Reading the interface of a minibinder against uridine kinase

The target is uridine kinase from Deinococcus radiodurans, possibly just one domain of it. The site combines an exposed strand, a hydrophobic helix face and a rim of charged side chains.

Target sequence: MSGPGTPFVIGVAGGSGSGKTTVTRRVIETVGREGVAVLNQDNYYRDQSDIPFESRLHTNYDHPAAFDWALLREQLDALLAGVPIEMPEYDFTQHTRAAHTTRVLPGRVVVLEGFFALYDEELRSRMGLKVFVDADADVRFIRRLLRDTQERGRTPESVIEQYLGFVRPMHLSFVEPTKRYADVIIPHGGMNEPALDMLAARIRVMAQRD

Starting binder, a helical design of 91 residues: SSEEERQRRRLKEMAEGLVEDLKEEAEEAGGEEEGEEKIVEKFFSFLQIFTSKAFDIILEEMFKYLKEQGISEDDPLYKLVERIAERHRRQ

Predicted structure:
């Protein structure tokens, strides 16, 4: 745990399938795993255990209202205060919060990763750097299709229906506009590795300023 | 307005660090034009990952920092930052 200085917070946003993890991985590699706390926004969907299962099936997971913003703000603040958290996990088969959590220890750097990472003004106000990973919609859809059919038991038809009905409209309405808040925009397939190395090194130095 | 002020404050630290990095690399290049051109290319390429607005702010803060440090417009370091700014304006 660093001294009284506030950890450096970086937000990493971009659509589903954009490659957001590349930025996070480089930061971890440069700063050191023990120095980085990662918050995955996909873990912070609202607990729905108090409503019938059939009702949970109507949840629009691509809308900002689906997220427990209060918990995410609370847990970010705890990490910034040097307090370990129990990060929730989500069970997409039961459409509610999982019974177990993941312990996250404080670090000099906190990465908030998720397609809505730049959506909430209160979270943005805590960020030292705001990154948007921009990828072409067709590539993002293909990546999502492969992942959902191979890892989540979805049919291609189900993935297509969900994408056209919810994912794409919600991305255009709520994710894409947050790009205006970004300091850095990383294009898909255009990742400048030397520039990313310089960015990560700069983050490390800025995180040590106390 | 307050979000813009917060953005500038955060990017100011980035800008000041970049000037110090640029200074160190320039000293290592020893005034050689080929080395200086590589430095300008490197820092320009890095800054291109930033949005146009963020790049503008970083340049403004870099020049402000140079002035605060007493570095004149004739100084080689100042001229390197000017070369980066010139490339940005050509876009």
């Amino acid at each position: 745990m660093s001294g009284p200085g506030t950890p450096f917070v970086i937000g990493v946003a971009g659509g589903s399938g954009s490659g957001k993890t590349t930025v996070t991985r480089r930061v971890i590699e440069t700063v050191g795993r023990e120095g980085v706390a990662v918050l995955n926004q996909d873990n912070y969907y609202r607990d729905q255990s108090d409503i019938p299962f059939e009702s949970r099936l109507h949840t629009n997971y691509d809308h900002p209202a689906a997220f427990d913003w209060a918990l995410l703000r609370e847990q970010l603040d705890a990490l910034l205060a040097g307090v370990p958290i129990e990060m929730p996990e989500y069970d997409f088969t039961q459409h509610t919060r999982a019974a177990h959590t993941t312990r996250v220890l404080p670090g000099r750097v906190v990465v908030l990763e998720g397609f809505f990472a730049l959506y909430d003004e209160e979270l943005r106000s805590r960020m030292g750097l705001k990154v948007f990973v921009d990828a072409d919609a067709d590539v993002r859809f293909i990546r999502r299709l492969l992942r959902d059919t191979q890892e989540r038991g979805r049919t291609p038809e189900s993935v297509i229906e969900q994408y056209l009905g919810f994912v794409r409209p919600m991305h255009l309405s709520f994710v894409e506009p947050t790009k205006r808040y970004a300091d850095v925009i990383i294009p898909h397939g255009g990742m400048n590795e030397p520039a990313l190395d310089m960015l990560a090194a700069r983050i490390r130095v800025m995180a040590q300023r106390d | 307005s307050s979000e813009e002020e917060r953005q500038r404050r955060r990017l100011k630290e980035m800008a000041e660090g970049l000037v110090e990095d640029l200074k160190e690399e320039a000293e290592e290049a020893g005034g050689e034009e080929e080395g200086e051109e590589k430095i300008v290319e490197k820092f320009f390429s890095f800054l291109q990952i930033f949005t146009s607005k963020a790049f503008d702010i970083i340049l403004e803060e870099m020049f402000k920092y140079l002035k605060e440090q007493g570095i004149s417009e004739d100084d080689p370091l100042y001229k390197l930052v000017e070369r980066i700014a010139e490339r940005h304006r050509r876009q």

All structures and outcomes here are computed, and none has been measured.

Initially, binder helix 1 runs past target R124, K130 and R202. Helix 2 lays F43, F46 and I49 over the patch formed by target A195, M198 and L199, while binder I49 and T51 pair backbone to backbone with target I185 and D183. Each candidate is made from the current lead, and substitutions always refer to the binder.

R6E+M14L ranks about level with the starting design. Binder R6 only grazes target E121 and S125, so little contact is at stake there. Further along helix 1, leucine rests on target M206 where methionine rested on R202. Binder E3 loses its salt bridge to target R124 while binder R10 gains one to target D183, and these shifts may cancel.

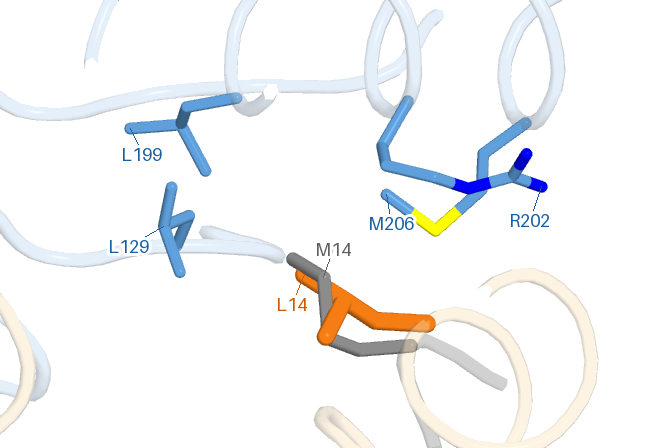
M14L beside target L199, R202 and M206, with the old side chain in gray, the new one in orange and target residues in blue. Dashes in these pictures mark polar contacts in a single prediction; some don't hold up in repeat predictions, and the text doesn't count them.

R6I+E41D leaves predicted binding essentially unchanged. Isoleucine finds no lasting partner at position 6, and position 41 on helix 2 makes no steady target contact with either acid. Neither substitution is kept.

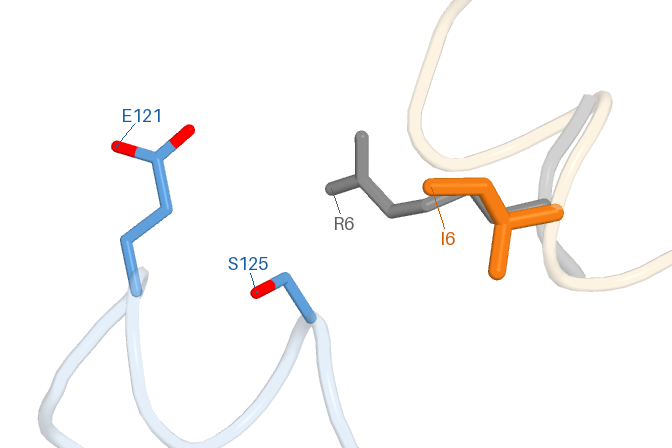
R6I with target E121 and S125.

With E13Y+L18V, the ranking again holds steady. Binder E13 touches target M206 and forms a salt bridge with R209, whereas tyrosine simply lies against R209. An aromatic ring can suit an arginine, which may offset the lost charge pair. Position 18 stays peripheral, brushing target R202 instead of M198.

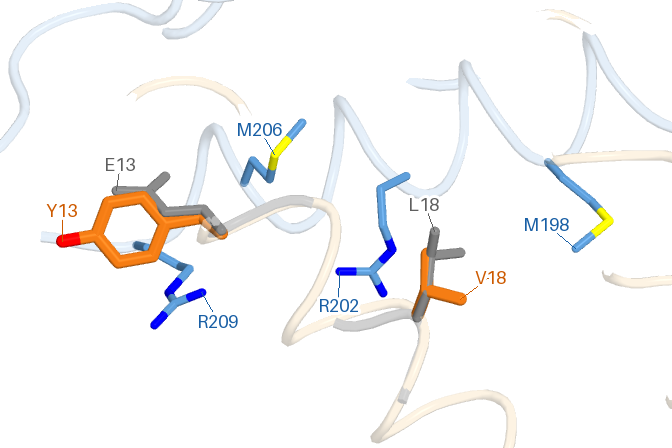
E13Y and L18V among target M198, R202, M206 and R209.

L22M+S45D+L80M slightly outperforms the start in silico and becomes the current lead. Positions 22 and 80, on helices 1 and 4, have no steady target contact, and aspartate gives up the hydrogen bond from binder S45 to target N192. Elsewhere, binder E3 gains a salt bridge to target K130, and binder R6 reaches the backbone of target S125. The benefit may be indirect and cannot be assigned to one substitution.

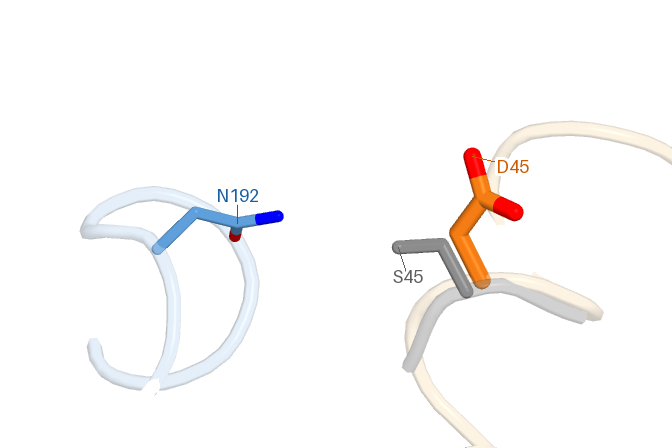
S45D next to target N192.

E16S+I49M performs about as well as the current lead in silico. Serine drops a salt bridge from helix 1 to target R209. Methionine at 49 keeps the backbone bond to target I185 and still covers V184 and L199, exchanging M191 for A195. This patch seems to accept another flexible hydrophobic side chain.

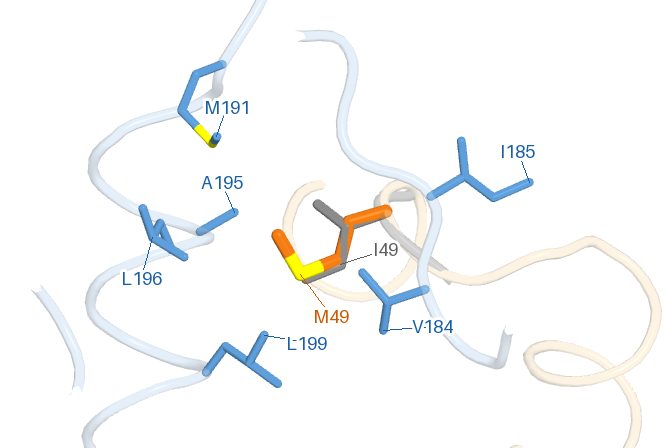
I49M amid target V184, I185, M191, A195 and L199.

E3Y+G17E is predicted to weaken binding greatly. The model no longer places the binder reliably, so only the old contacts offer clues. Tyrosine cannot reproduce the salt bridges from binder E3 to target R124 and K130. Binder G17 lies just beside target R202, where glutamate might be too bulky despite its complementary charge. Either could contribute.

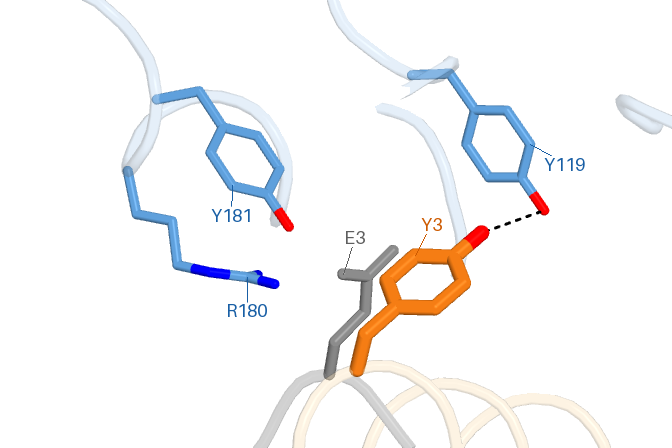
E3Y with target Y119, R180 and Y181, the old binder overlaid on the new pose.

E13D+I49T+T51P ranks far lower, with no dependable binding geometry. Proline lacks an amide hydrogen and restricts the backbone, which could disrupt the pairing of binder position 51 with target D183. Threonine at 49 offers less hydrophobic surface to target V184 and L199, and aspartate at 13 has less reach toward target M206 and R209. These effects cannot be separated.

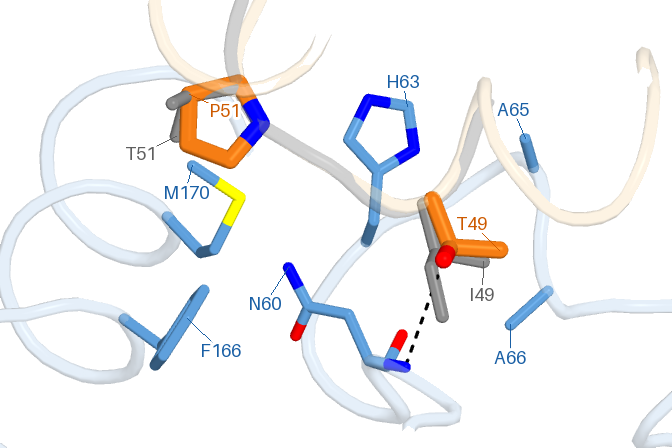
I49T and T51P with target N60, H63, F166 and M170, the old binder overlaid on the new pose.

Q7R+R10G is about as likely to bind as the current lead, by the model. Arginine at 7 turns a hydrogen bond with target D183 into a salt bridge, though it also approaches the positive target K130. One helical turn away, glycine surrenders most of the contact that binder R10 made with target F8, G128 and M206. A gain may be masking a loss.

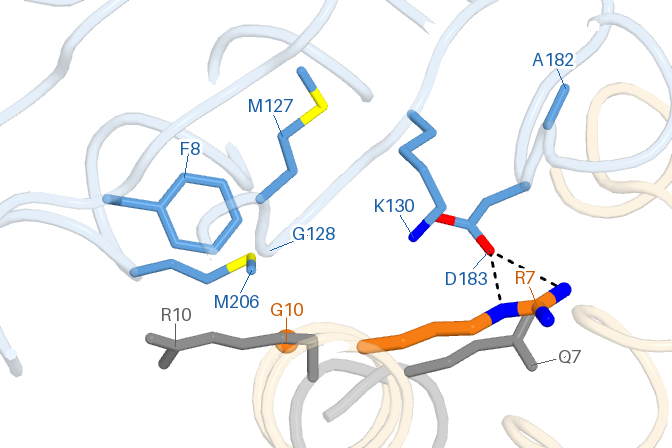
Q7R and R10G facing target F8, G128, K130, D183 and M206.

S1P+R6I+S52K brings no real change in rank. Positions 1 and 52 stay clear of steady target contact. Isoleucine at 6 touches target S125 but cannot hydrogen bond to its backbone as arginine did. Binder R10 picks up a bond to the backbone of target M127, perhaps compensating.

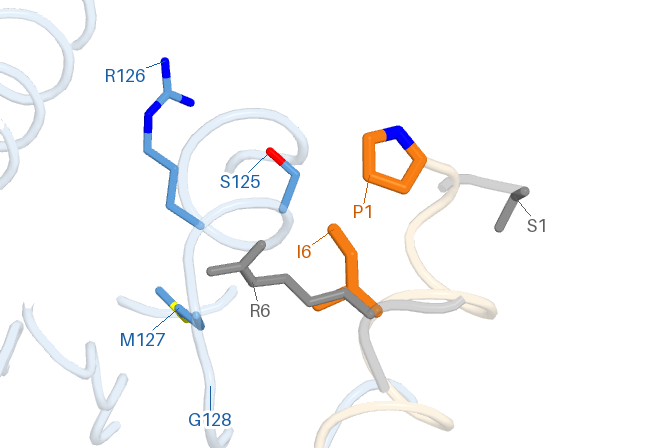
R6I and S1P with target S125, R126, M127 and G128.

R9Q+R10S ranks slightly higher, and both substitutions carry forward. Glutamine at 9 meets target M1, where arginine had no regular partner. Serine at 10 trades contact with target F8 and M206 for a hydrogen bond to the backbone of G128. A short hydroxyl side chain plausibly suits this loop, and shedding positive charge may help near a basic rim, but neither substitution is tested alone.

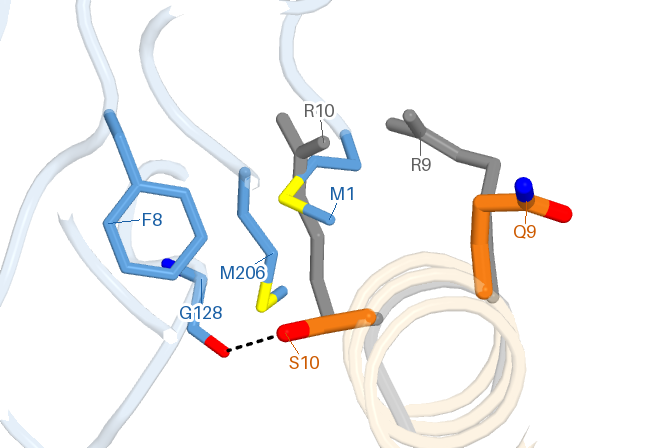
R10S and R9Q near target M1, F8, G128 and M206.

R6M+T51K roughly ties the current lead in silico. Methionine stays against target R126 and G128 while losing arginine's hydrogen bonds to the backbone of M1 and S125. Lysine at 51 preserves the main-chain pairing with target D183 and adds bonds to the backbone of K179 and R180. Threonine is therefore replaceable here, at least by a residue that keeps the pairing.

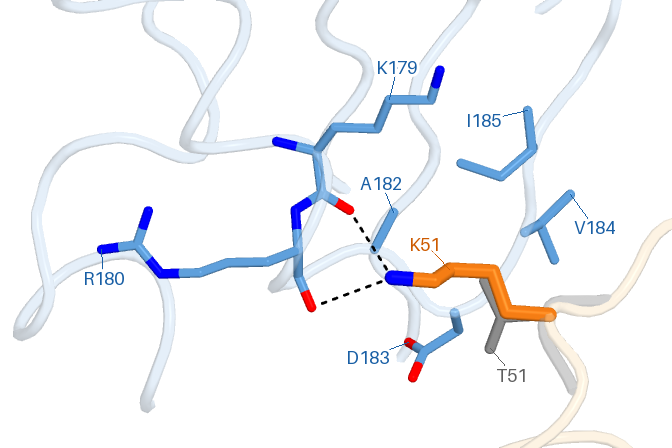
T51K alongside target K179, R180, D183 and I185.

R6D+F50W+T51L underperforms by a wide margin in silico, leaving the binder's placement uncertain. Aspartate cannot donate the hydrogen bonds that binder R6 gave to the target backbone. In the binder loop, tryptophan may be too large where F50 sits on target V184, and leucine may disturb the adjacent pairing with target D183. The cause remains unresolved.

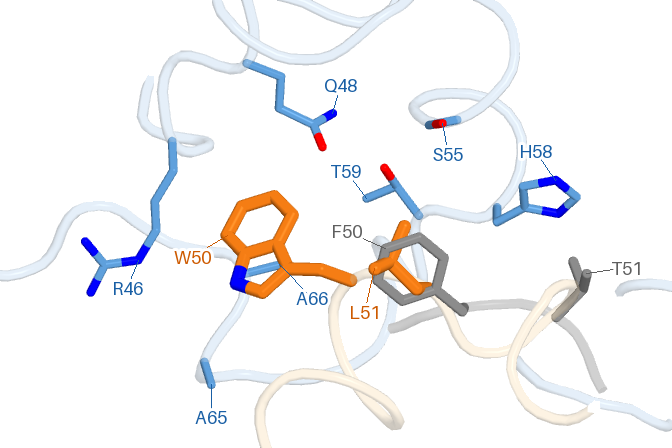
F50W and T51L with target R46, Q48, H58 and T59, the old binder overlaid on the new pose.

E3Y+R6I is less likely to bind, by the model. Tyrosine leans on target S125 in place of the salt bridges to R124 and K130, and isoleucine retains only a contact with target M1. Since R6I was tolerated in earlier backgrounds, losing the acid at 3 is the likelier cause, although binder R6 has more contact to lose in this lead.

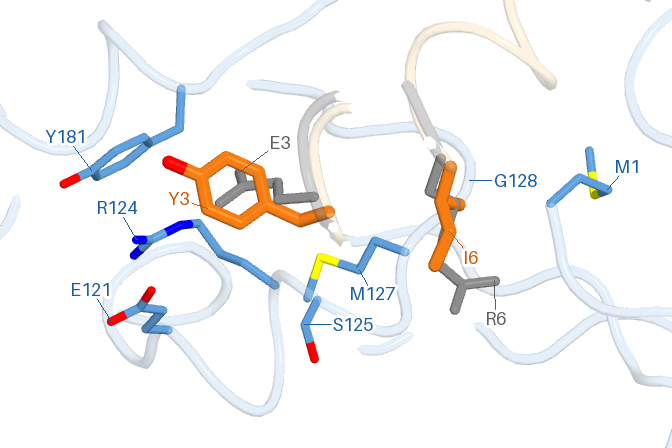
R6I and E3Y around target M1, R124, S125 and M127.

For D45L+T51M, predicted binding weakens sharply and no trustworthy complex emerges. Binder D45 only skims target N192, whereas binder T51 sits on target D183 and I185. Both substitutions replace polar groups with greasy ones. Position 51 is a reasonable suspect, but length alone is a poor explanation because lysine fits there.

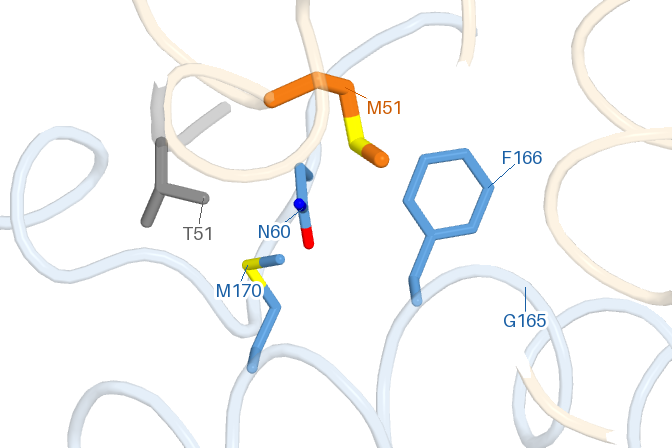
T51M with target N60, G165, F166 and M170, the old binder overlaid on the new pose.

E3A+S10Y+F50K ranks far below the current lead, and the model cannot settle on an arrangement. Alanine removes the acid facing target R124 and K130, tyrosine puts a large ring where serine nestles against target G128, and lysine brings a charge to the hydrophobic contact with target V184. Any of these could be costly.

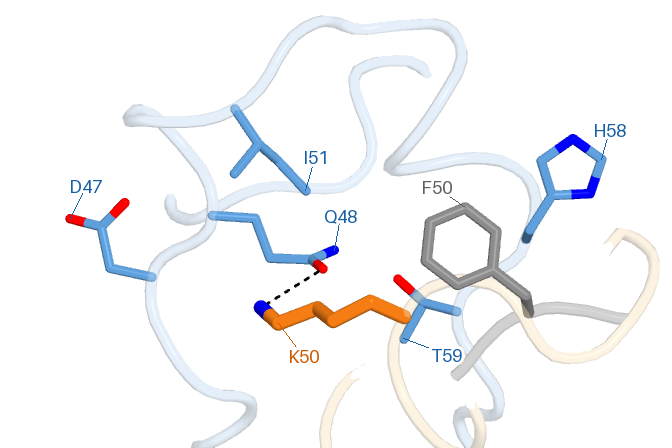
F50K with target D47, Q48, I51 and H58, the old binder overlaid on the new pose.

S10R+M14I+I49T heavily underperforms in silico, also without a reliable placement. Arginine at 10 was present in earlier leads, so it seems unlikely to explain the whole drop. Isoleucine is stiffer than the methionine lying on target R202, and threonine thins the hydrophobic cover on target V184, A195 and L199. I49T has now accompanied a large loss twice, though never alone.

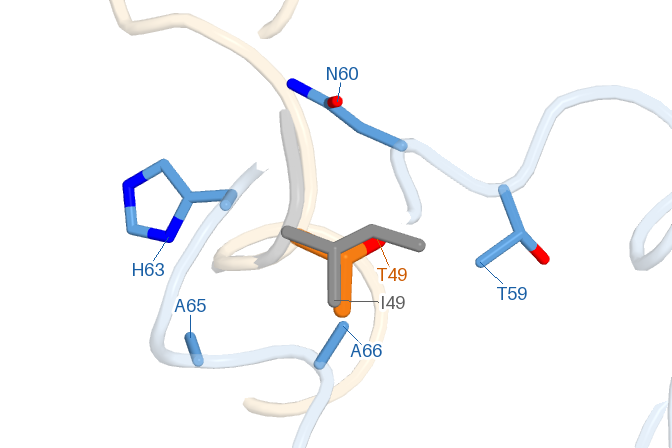
I49T with target T59, N60, H63 and A65, the old binder overlaid on the new pose.

Q7R+R90A is predicted to strengthen binding and becomes the current lead. Arginine again replaces glutamine's hydrogen bond to target D183 with a salt bridge, while position 90 on helix 4 has no steady target contact before or after. The bridge is the natural explanation, with R10G perhaps hiding its value earlier, but an indirect effect of R90A cannot be excluded.

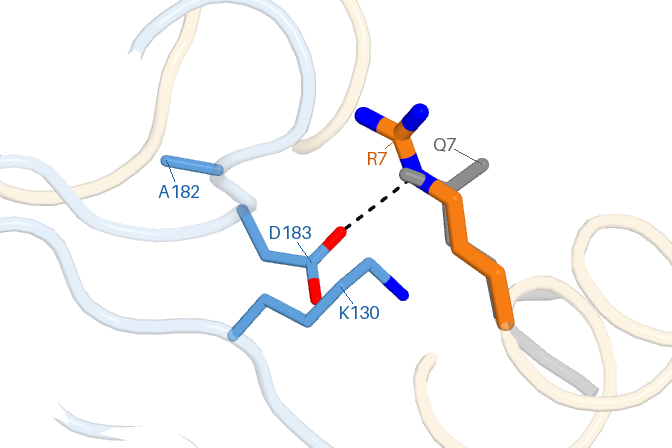
Q7R beside target K130, A182 and D183.

R7M+I49N ranks slightly lower. Methionine loses the salt bridge and only brushes target K130 and D183. Asparagine keeps the backbone bond to target I185 but leaves V184 and L199 for M191. The mild penalty suggests that polarity at 49 cannot by itself explain the large losses with I49T.

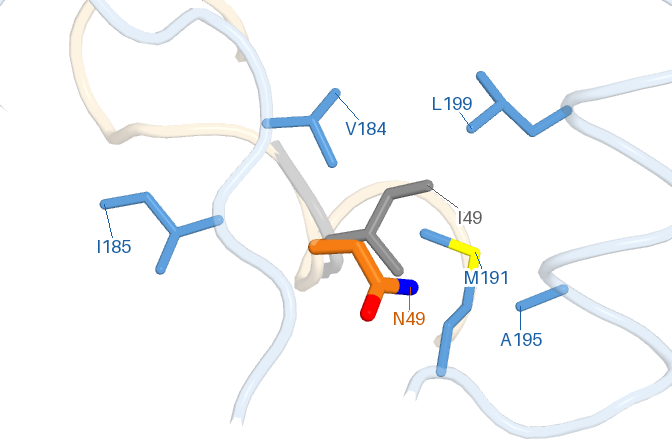
I49N among target V184, I185, M191, A195 and L199.

The best design overall is the Q7R+R90A candidate, which carries Q7R+R9Q+R10S+L22M+S45D+L80M+R90A relative to the start. It ranks far higher than the starting design, and its interface is predicted with confidence.

Final sequence: SSEEERRRQSLKEMAEGLVEDMKEEAEEAGGEEEGEEKIVEKFFDFLQIFTSKAFDIILEEMFKYLKEQGISEDDPLYKMVERIAERHRAQ

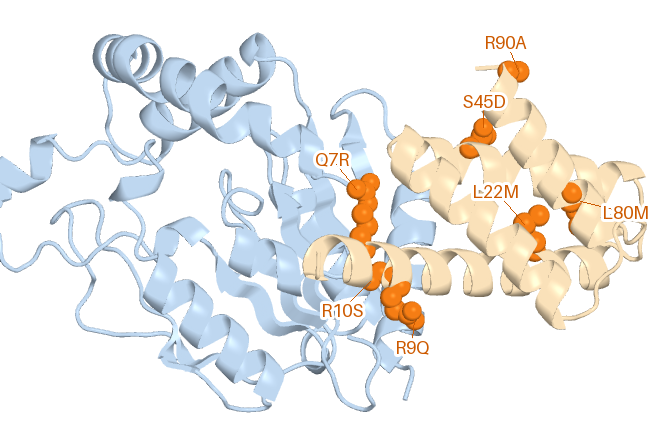
The whole final complex, with the target in pale blue, the binder in pale orange and side chains that differ from the start as orange spheres.

The predictions favor a binder that pairs its backbone at 49 and 51 with target I185 and D183 and surrounds that pairing with hydrophobic contact. That means isoleucine or methionine at 49, phenylalanine at 50 against target V184, and threonine or lysine at 51. Binder F43 and F46 cover the helix face around target M198, and binder D21 pairs with target R202, although these positions were never varied.

Along helix 1, the predictions favor an acid at 3 for target R124 and K130, arginine at 7 for target D183, a small hydrogen-bonding residue at 10 for target G128, and methionine or leucine at 14. Position 6 is fairly forgiving. The changes to avoid, all judged from combined substitutions, are removing the acid at 3, putting tyrosine at 10 or glutamate at 17, using threonine at 49, replacing F50 with tryptophan or lysine, and placing proline, leucine or methionine at 51.